User: The target is an NlpC/P60 family protein from Streptomyces, possibly just one domain of it. The site mixes small nonpolar side chains with exposed backbone and scattered charges. How can a 65-residue minibinder cover the greasy parts while satisfying the polar groups it buries?

Target: MIRGWAGSTAPDVLAHAAMFLAGAPAVTSGAGPAEGKQVLGEAGYGYLDPRGDRYEGADFHEYMNLGWTFPDGTWTGPSAKQAGNLDCSGYTRMVYGYHMGVPTAAGEDTSGTRLPRRSRDMADHAPGVRVDRTDGTAPPAATQLQPGDLLLFNADSGDDGVSATVDHVGIYLGEDAAGGRRFLSSRKTVDGPTMSDLGGASLLDGTGTYARTLHTVHRI

Starting binder: MRFRRRFGLMSFTQLLREAKIKDVVEIIEEALKIARELGSKGNPEEYIEELHRQLIEELFKELSK

Structure prediction before any mutation:
């Protein structure tokens, strides 16, 4: 059922999430703690290490090159080398945390009231409700997905039913023209947020890495 | 085209949840095209408000076909 209004300007998960994809224009905040900092626009994943891989660690405040005081009073300074970057959980925290206002924790948090820093902790403790989860024998069918749901993956280890080995998080987008279930996530190979198939299909269907390793569907 | 109040309005994501879109990739690609045309205004709330308004218009055009 659609409520009878159009032109909503309410904070919007997917409108914000899209504005970090390749080609998204940079937008600088005019106010608040991020005044003068880029708060939207194409993001990378992380700067290169000497072997040509990318460092993880870019949280939402790193993207903005900004120090941040978290709700528990913890202050974390930025690394300038990560300016403009968001790792997979940093992307989620930039969208749901900074832009949508879901409280974020500086690190681990088991309370269920704040977004934890890492995807493995989000699998058990992100705010909201669990929609679906593997039993260790197969990935969830994810038949009740809604745009904006968090998708937690065990991409490196395969789906083993163990939350501690969850290593990736994405945001469910919806169905493509072929009926494939598509998502956004920030990934090393593409260097940033993407819905493309480069470096692994951004699909929950078929035999791709993410389809085979989906661990938890979570709804904030 | 600014609506009077923010609360009580259904957002772009809420409309996507309610109105089965046949190609979400195309909608996101259109969002990026619209965003590039709008350019940077230095105030993300005003930018997002206009982007969001135009996305809602695009969504309703698609649903009206």
């Amino acid at each position: 059922m659609i409520r009878g209004w159009a032109g909503s300007t309410a904070p919007d998960v997917l409108a914000h999430a899209a504005m970090f994809l390749a080609g998204a224009p940079a937008v600088t905040s005019g106010a608040g703690p991020a005044e003068g900092k880029q708060v939207l626009g194409e993001a990378g994943y992380g700067y290169l290490d000497p072997r040509g891989d990318r460092y993880e660690g870019a949280d939402f405040h790193e993207y903005m090159n900004l120090g941040w005081t978290f709700p528990d009073g913890t202050w974390t300074g930025p690394s300038a080398k990560q300016a403009g970057n968001l790792d997979c959980s940093g992307y989620t925290r930039m969208v749901y945390g900074y832009h949508m206002g879901v409280p974020t924790a500086a690190g681990e948090d088991t309370s269920g009231t704040r977004l934890p820093r890492r995807s493995r902790d989000m699998a058990d403790h992100a705010p909201g409700v669990r929609v679906d989860r593997t039993d260790g024998t197969a990935p969830p069918a994810a038949t009740q997905l809604q745009p904006g749901d968090l998708l937690l993956f065990n991409a490196d280890s395969g789906d083993d039913g163990v939350s501690a080995t969850v290593d990736h998080v994405g945001i469910y987008l919806g169905e493509d023209a072929a009926g494939g279930r598509r998502f956004l996530s920030s990934r090393k190979t593409v260097d940033g947020p993407t819905m493309s198939d480069l470096g692994g299909a951004s699909l929950l269907d078929g035999t791709g890495t993410y389809a085979r390793t989906l661990h938890t569907v979570h709804r904030i | 085209m600014r609506f009077r109040r923010r609360f009580g309005l259904m957002s772009f994501t809420q409309l996507l949840r309610e109105a089965k879109i046949k190609d979400v990739v195309e909608i996101i690609e259109e969002a990026l095209k619209i965003a590039r045309e709008l350019g940077s205004k230095g105030n993300p709330e005003e930018y997002i408000e206009e982007l969001h308004r135009q996305l809602i218009e695009e969504l309703f055009k698609e649903l009206s076909k």

Reply: It starts with three helices and their adjoining loops. All structures and binding effects here come from computation, not experiment. Each mutant is compared with the parent sequence, the best binder so far, which is replaced only after a predicted gain.

User: What does L9G+T13I do? Binder L9, in a loop, touches target W5. T13, in helix 1, hydrogen-bonds to target D12 and the L14 backbone and contacts L14 and P147.

Reply: It is predicted to weaken binding greatly, leaving no reliable placement. Glycine removes a nonpolar side chain and isoleucine a hydroxyl, but their effects cannot be separated.

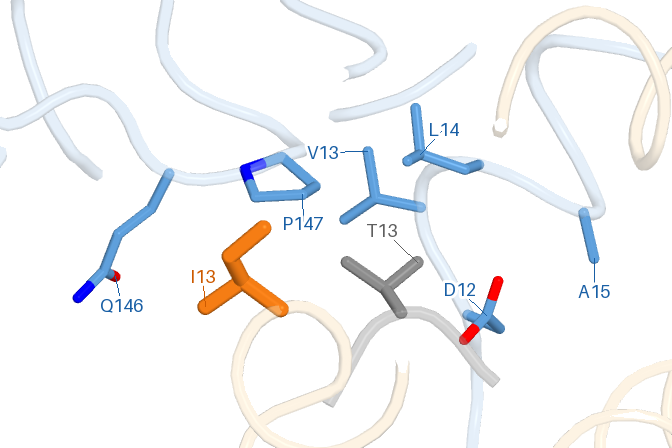
T13I laid onto the parent's pose near target D12, L14 and P147, with the old side chain gray, the new one orange and target residues blue. Each close-up shows one of several predicted models, with close polar atoms joined by dashes; the description keeps to bonds found in a majority of the models.

User: And R36Y+E49D? R36 in helix 2 meets target G23, and E49 in helix 3 meets target T9.

Reply: A large predicted loss, with no dependable bound structure. A rigid ring may fit poorly against the target loop, or aspartate may be too short.

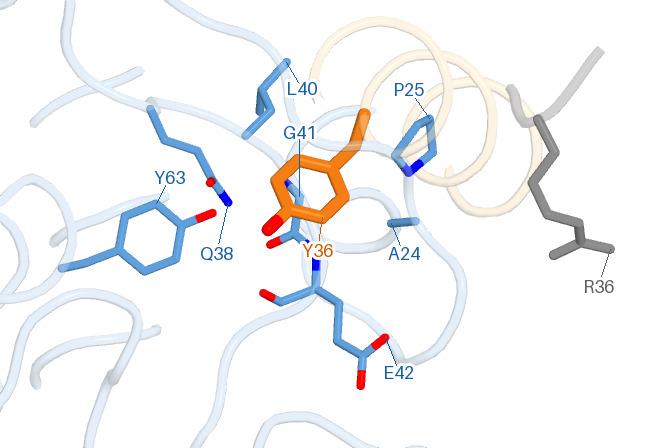
R36Y on the parent's pose, near target A24, P25 and L40.

User: What about L15Y+V24H? L15 in helix 1 has no lasting contact. V24 in helix 2 lies against target L173, G174 and E175, pairing backbones with E175.

Reply: Predicted binding weakens sharply, and the binder's position becomes uncertain. Histidine may be too bulky and polar beside that strand, though tyrosine could instead disturb the binder's fold.

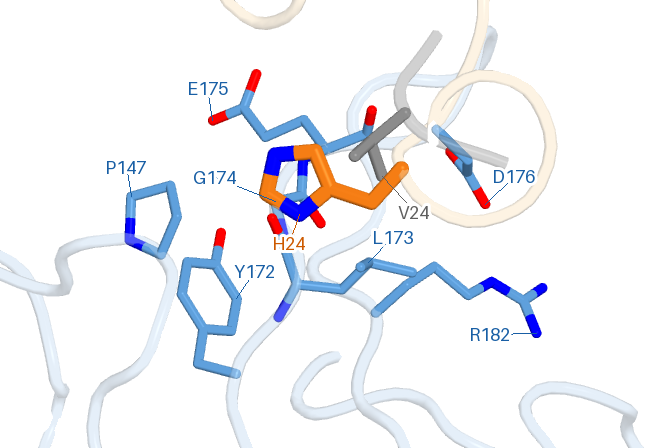
V24H on the parent's pose, near target L173, G174 and E175.

User: How does L55M+F60Y fare? In helix 3, L55 touches target A15, while F60 only grazes target W5 and A6.

Reply: It is predicted to strengthen binding and becomes the parent sequence. M55 still touches A15, and Y60 makes no consistent contact, so the contacts leave the gain unexplained.

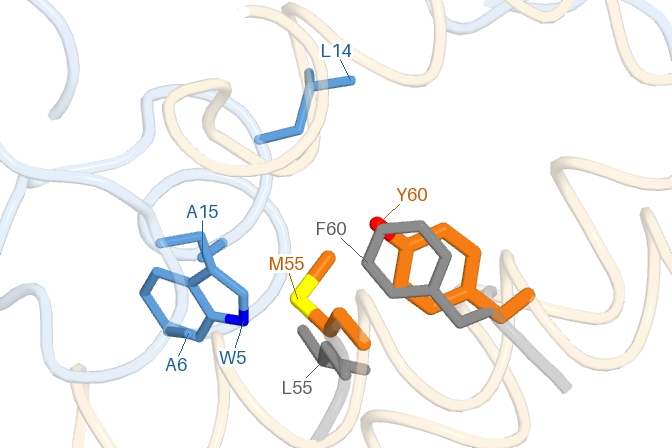
L55M and F60Y with target W5, A6, L14 and A15.

User: What of R36K+G39E, both in helix 2? R36 now just brushes target G23 and P25, and G39 has no regular partner.

Reply: The result is a predicted loss. K36 brushes the same residues, E39 reaches P25, and binder Y47 and H52 pick up target P25 and A15. Added contact is not enough, perhaps because glycine suits the turn near the helix end.

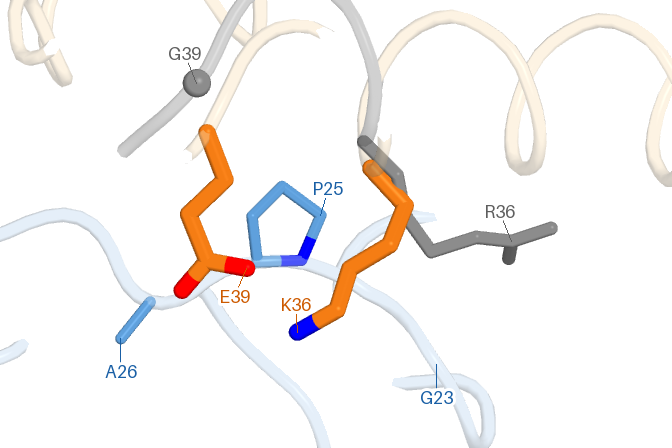
R36K and G39E with target G23, P25 and A26.

User: And S11T+T13L? S11, just before helix 1, hydrogen-bonds to target D12. T13 bonds to target D12 and L14 and touches V13, L14 and P147.

Reply: This brings a large predicted loss and no trustworthy placement. Threonine's extra methyl might crowd the approach to D12, and leucine lacks a hydroxyl. This mutant alone cannot say which matters.

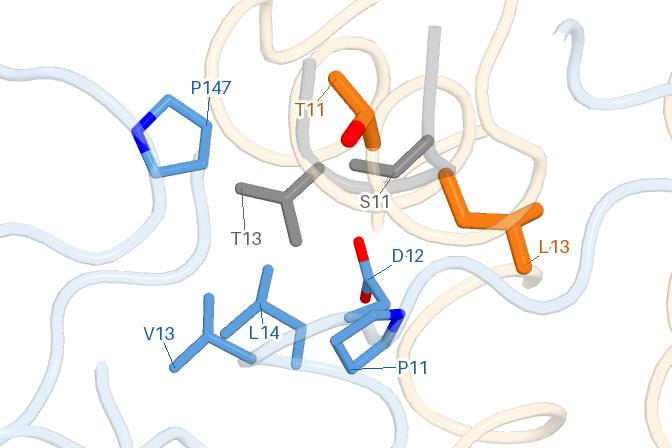
S11T and T13L on the parent's pose, near target D12, L14 and P147.

User: What happens with L16I+R17V in helix 1? Both residues touch target P147, and R17 also contacts target Q146 and hydrogen-bonds to the P147 backbone.

Reply: Binding is predicted to weaken greatly. Both replacements still touch P147, but R17's bond and Q146 contact vanish. The binder shifts, and its T13 loses target L14. Valine cannot replace arginine's hydrogen bond, and two beta-branched residues may also strain the helix.

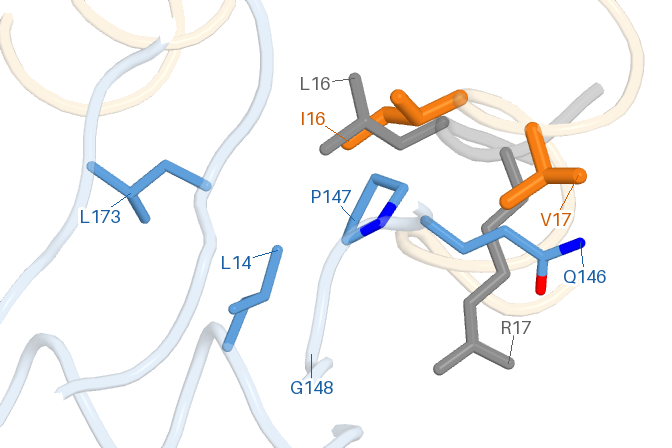
L16I and R17V with target L14, Q146 and P147.

User: And R17E+K22F? R17 has those same contacts, while loop residue K22 pairs backbones with target A177.

Reply: A predicted loss, with the binder again displaced. E17 keeps only its contact with P147, and F22 skims target E175 without the A177 bond. Glutamate cannot donate to a backbone carbonyl as arginine can, which may contribute.

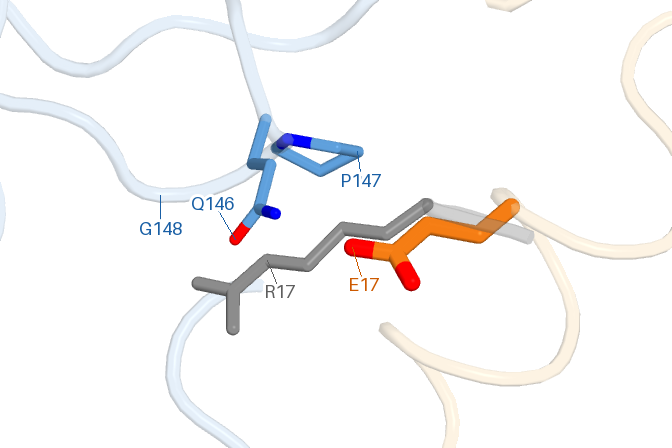
R17E with target Q146, P147 and G148.

User: What about R36M+E49S? R36 lightly touches target G23 and P25, and E49 rests against target T9.

Reply: That is predicted to weaken binding. M36 settles on G23, while S49 has no stable partner. Helix 3 gains contacts with target A15 and P25, but helix 2 loses some with target A24 and P25, so the shifted fit may be a poor trade.

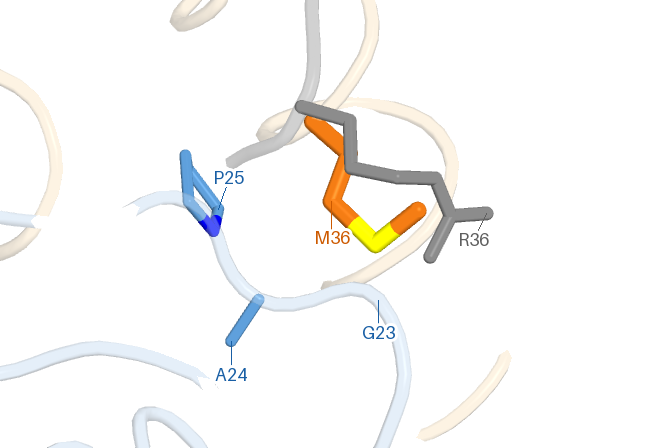
R36M with target G23, A24 and P25.

User: And R4L+H52K? Loop residue R4 makes no persistent contact, and H52 in helix 3 lies against target D12.

Reply: The predicted loss is large. L4 stays out of contact, and K52 touches target D12 and A15. Lysine beside aspartate looks attractive, but no salt bridge appears, and the contacts do not account for the drop.

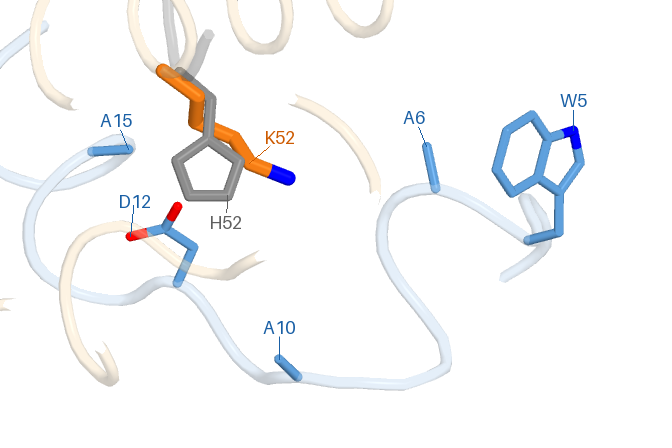
H52K with target A10, D12 and A15.

User: How about L16M+E49S? L16 touches target P147, and E49 target T9.

Reply: Predicted binding weakens, although M16 adds target L14 and S49 hydrogen-bonds to the target S8 backbone. Both mutants containing E49S lose, so serine, a poorer helix former, is a suspect, though never tested alone.

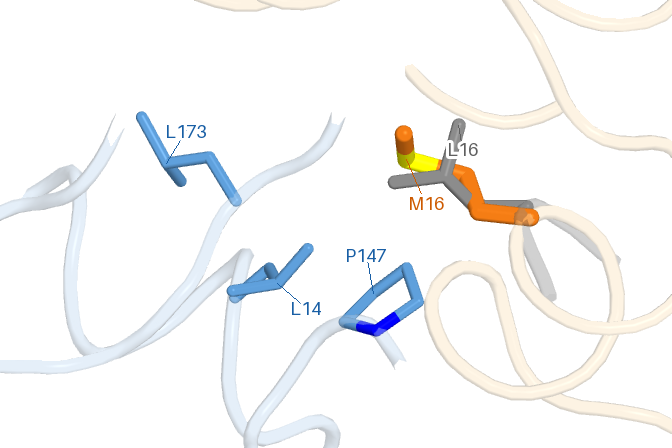
L16M with target L14, P147 and L173.

User: What does Y47A+H52Q do in helix 3? Y47 touches target M19 and V27, and H52 target D12.

Reply: It gives a predicted gain and becomes the parent sequence. A47 keeps M19, while Q52 contacts target P11, D12 and A15 and hydrogen-bonds to the D12 backbone. Binder I48 and L51 gain A15, and M55 gains target L14. Removing the bulky ring may let the helices nestle closer, with glutamine supplying a flexible polar partner.

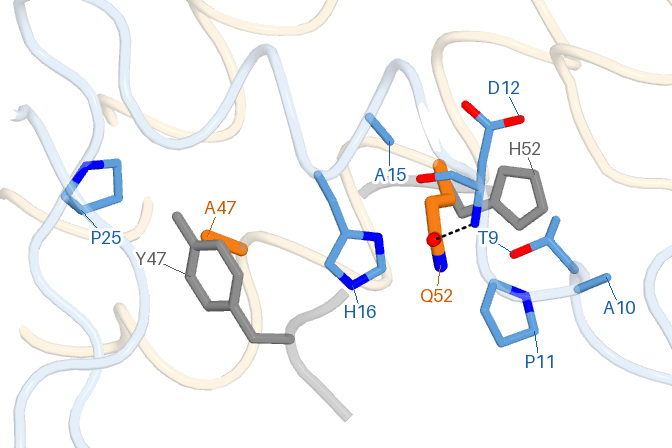
Y47A and H52Q with target P11, D12, A15 and P25.

User: And T13S+I28E? T13 hydrogen-bonds to target D12 and touches V13, L14 and P147. I28 in helix 2 contacts target M195.

Reply: Binding is predicted to weaken severely, with no credible bound arrangement. Serine keeps the hydroxyl but offers less nonpolar surface, and glutamate brings a charge to a greasy contact. Either could be costly.

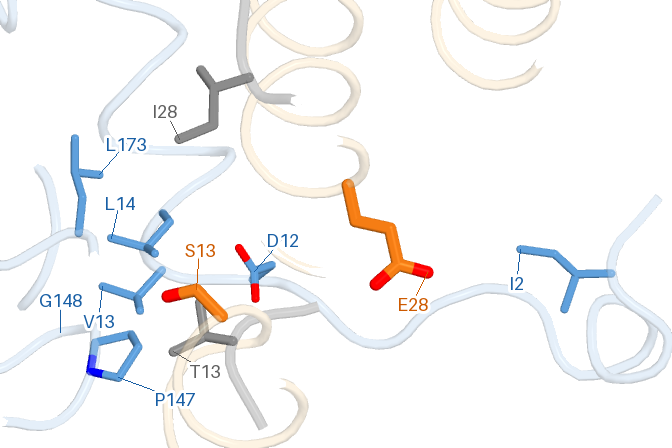
T13S and I28E on the parent's pose, near target D12, L14, P147 and L173.

User: What of R36K+M55L? R36 now touches target G23 and hydrogen-bonds to the target A22 backbone. M55 contacts target L14 and A15.

Reply: This is a predicted loss. K36 keeps G23 without the bond, and L55 keeps only A15. Both replacements are shorter, so lost reach is a plausible cause.

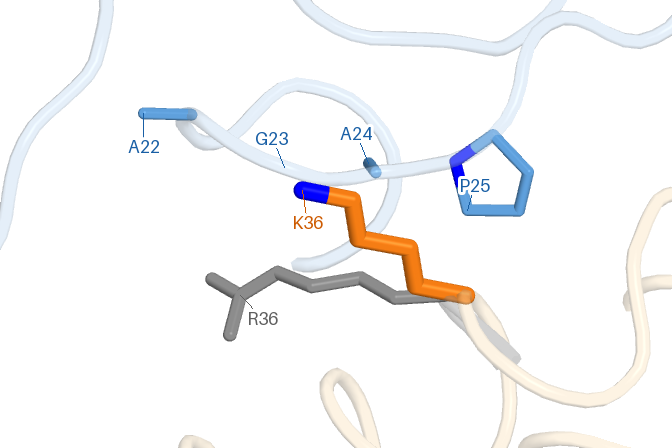
R36K with target A22, G23 and P25.

User: And E29K+A47P? E29 in helix 2 touches target M195, and A47 target M19.

Reply: A steep predicted loss follows. K29 still meets M195, while P47 trades M19 for target P25 and V27. Proline lacks a backbone NH and may distort helix 3, though the charge reversal could also matter.

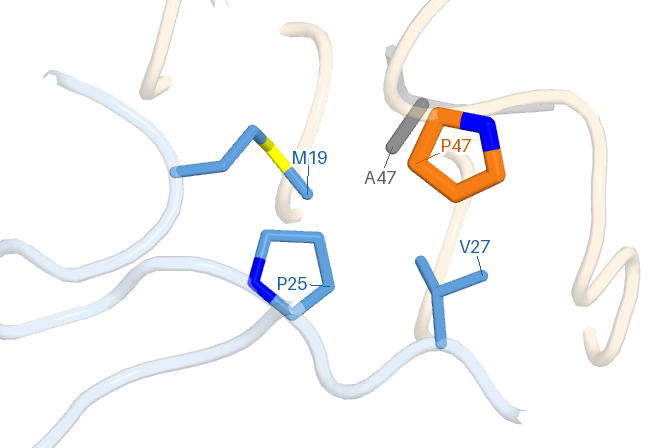
A47P with target M19, P25 and V27.

User: What about L9R+F12K? L9 now barely reaches target A10. F12 in helix 1 rests on target D12 and bonds to it through the binder's backbone.

Reply: It is predicted to weaken binding greatly, and no convincing complex emerges. Positive charge near D12 again brings no benefit. The phenylalanine ring may be needed to shield that bond or support the binder's fold.

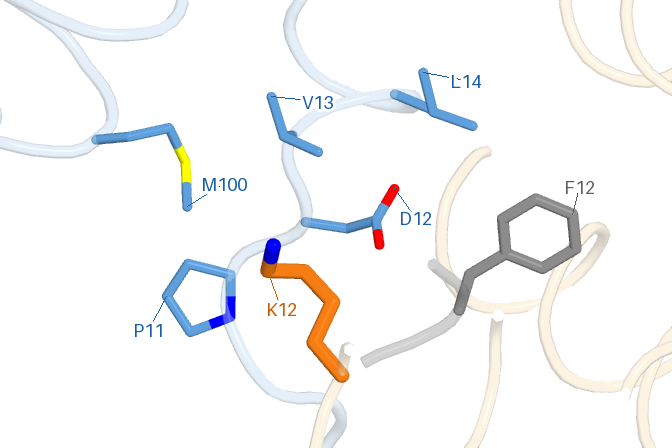
F12K on the parent's pose, near target P11, D12 and L14.

User: And Q52H+M55L? Q52 touches target P11, D12 and A15 and bonds to the D12 backbone. M55 contacts target L14 and A15.

Reply: Predicted binding is essentially unchanged, so the parent sequence stays. H52 loses P11 and the bond, and L55 loses L14. Those contacts therefore seem dispensable, which hints that Y47A drove its pair's gain and R36K the loss alongside M55L.

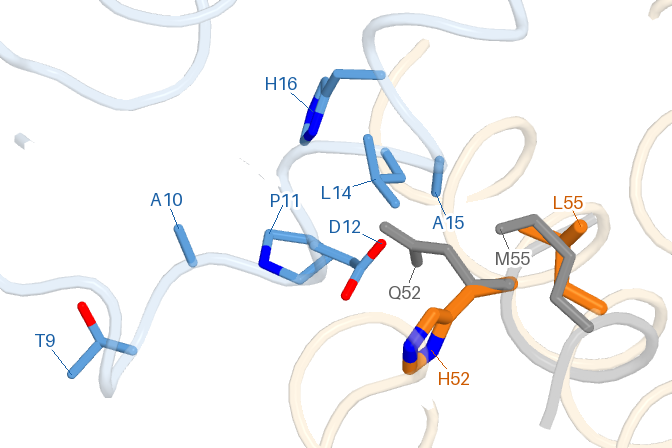
Q52H and M55L with target P11, D12, L14 and A15.

User: What does T13L+D23G do? T13 bonds to target D12 through side chain and backbone and touches V13, L14 and P147. Loop residue D23 contacts target A177 and pairs backbones with target E175.

Reply: It is predicted to strengthen binding and becomes the parent sequence. L13 keeps the backbone bond and all three nonpolar contacts, while G23 pairs with both target E175 and D176. Glycine may let the loop fit that strand while removing an acid from an acidic neighborhood. The gain comes despite binder R17 nearing the like-charged target R219. The hydroxyl at position 13 is evidently not essential, so the S11T+T13L loss may reflect S11T or the different parent sequence.

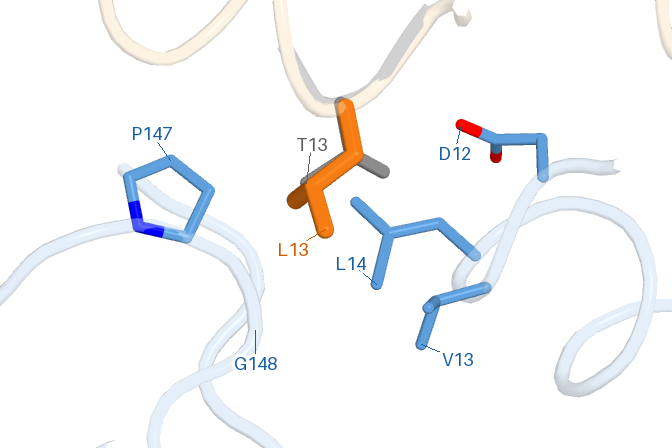
T13L with target D12, V13, L14 and P147.

User: Which design is best overall?

Reply: That one, carrying T13L+D23G+Y47A+H52Q+L55M+F60Y. It shows a large predicted gain over the start, with a confidently modelled interface.

Final binder: MRFRRRFGLMSFLQLLREAKIKGVVEIIEEALKIARELGSKGNPEEAIEELQRQMIEELYKELSK

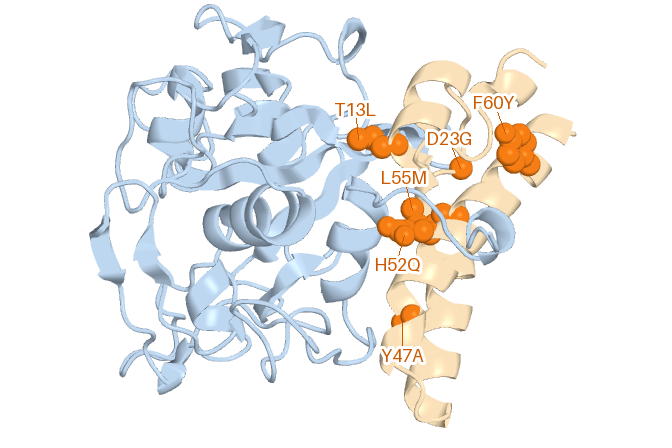
The whole final complex, with the target pale blue, the binder pale orange and side chains that differ from the start as orange spheres.

User: So what does this target want from a binder?

Reply: The predictions favor hydrogen bonds involving backbone, surrounded by nonpolar contact, though paired edits leave individual credit uncertain. In helix 1, binder F12 and L13 offer their backbone to target D12, nonpolar side chains at 13 and 16 cover target P147, and R17 bonds to its backbone. A flexible G23 and compact V24 fit the target strand around E175. Binder V25 and I28 cover target M195, and the long R36 reaches the target A22 backbone.

In helix 3, the predictions favor alanine at 47 against target M19, nonpolar residues at 48, 51 and 55 around target A15, and glutamine or histidine at 52. They lean toward keeping S11 and E49, and against lysine at 12 or 52, a bulky polar residue at 24, charge at 28, proline at 47 and replacing the arginines at 17 and 36.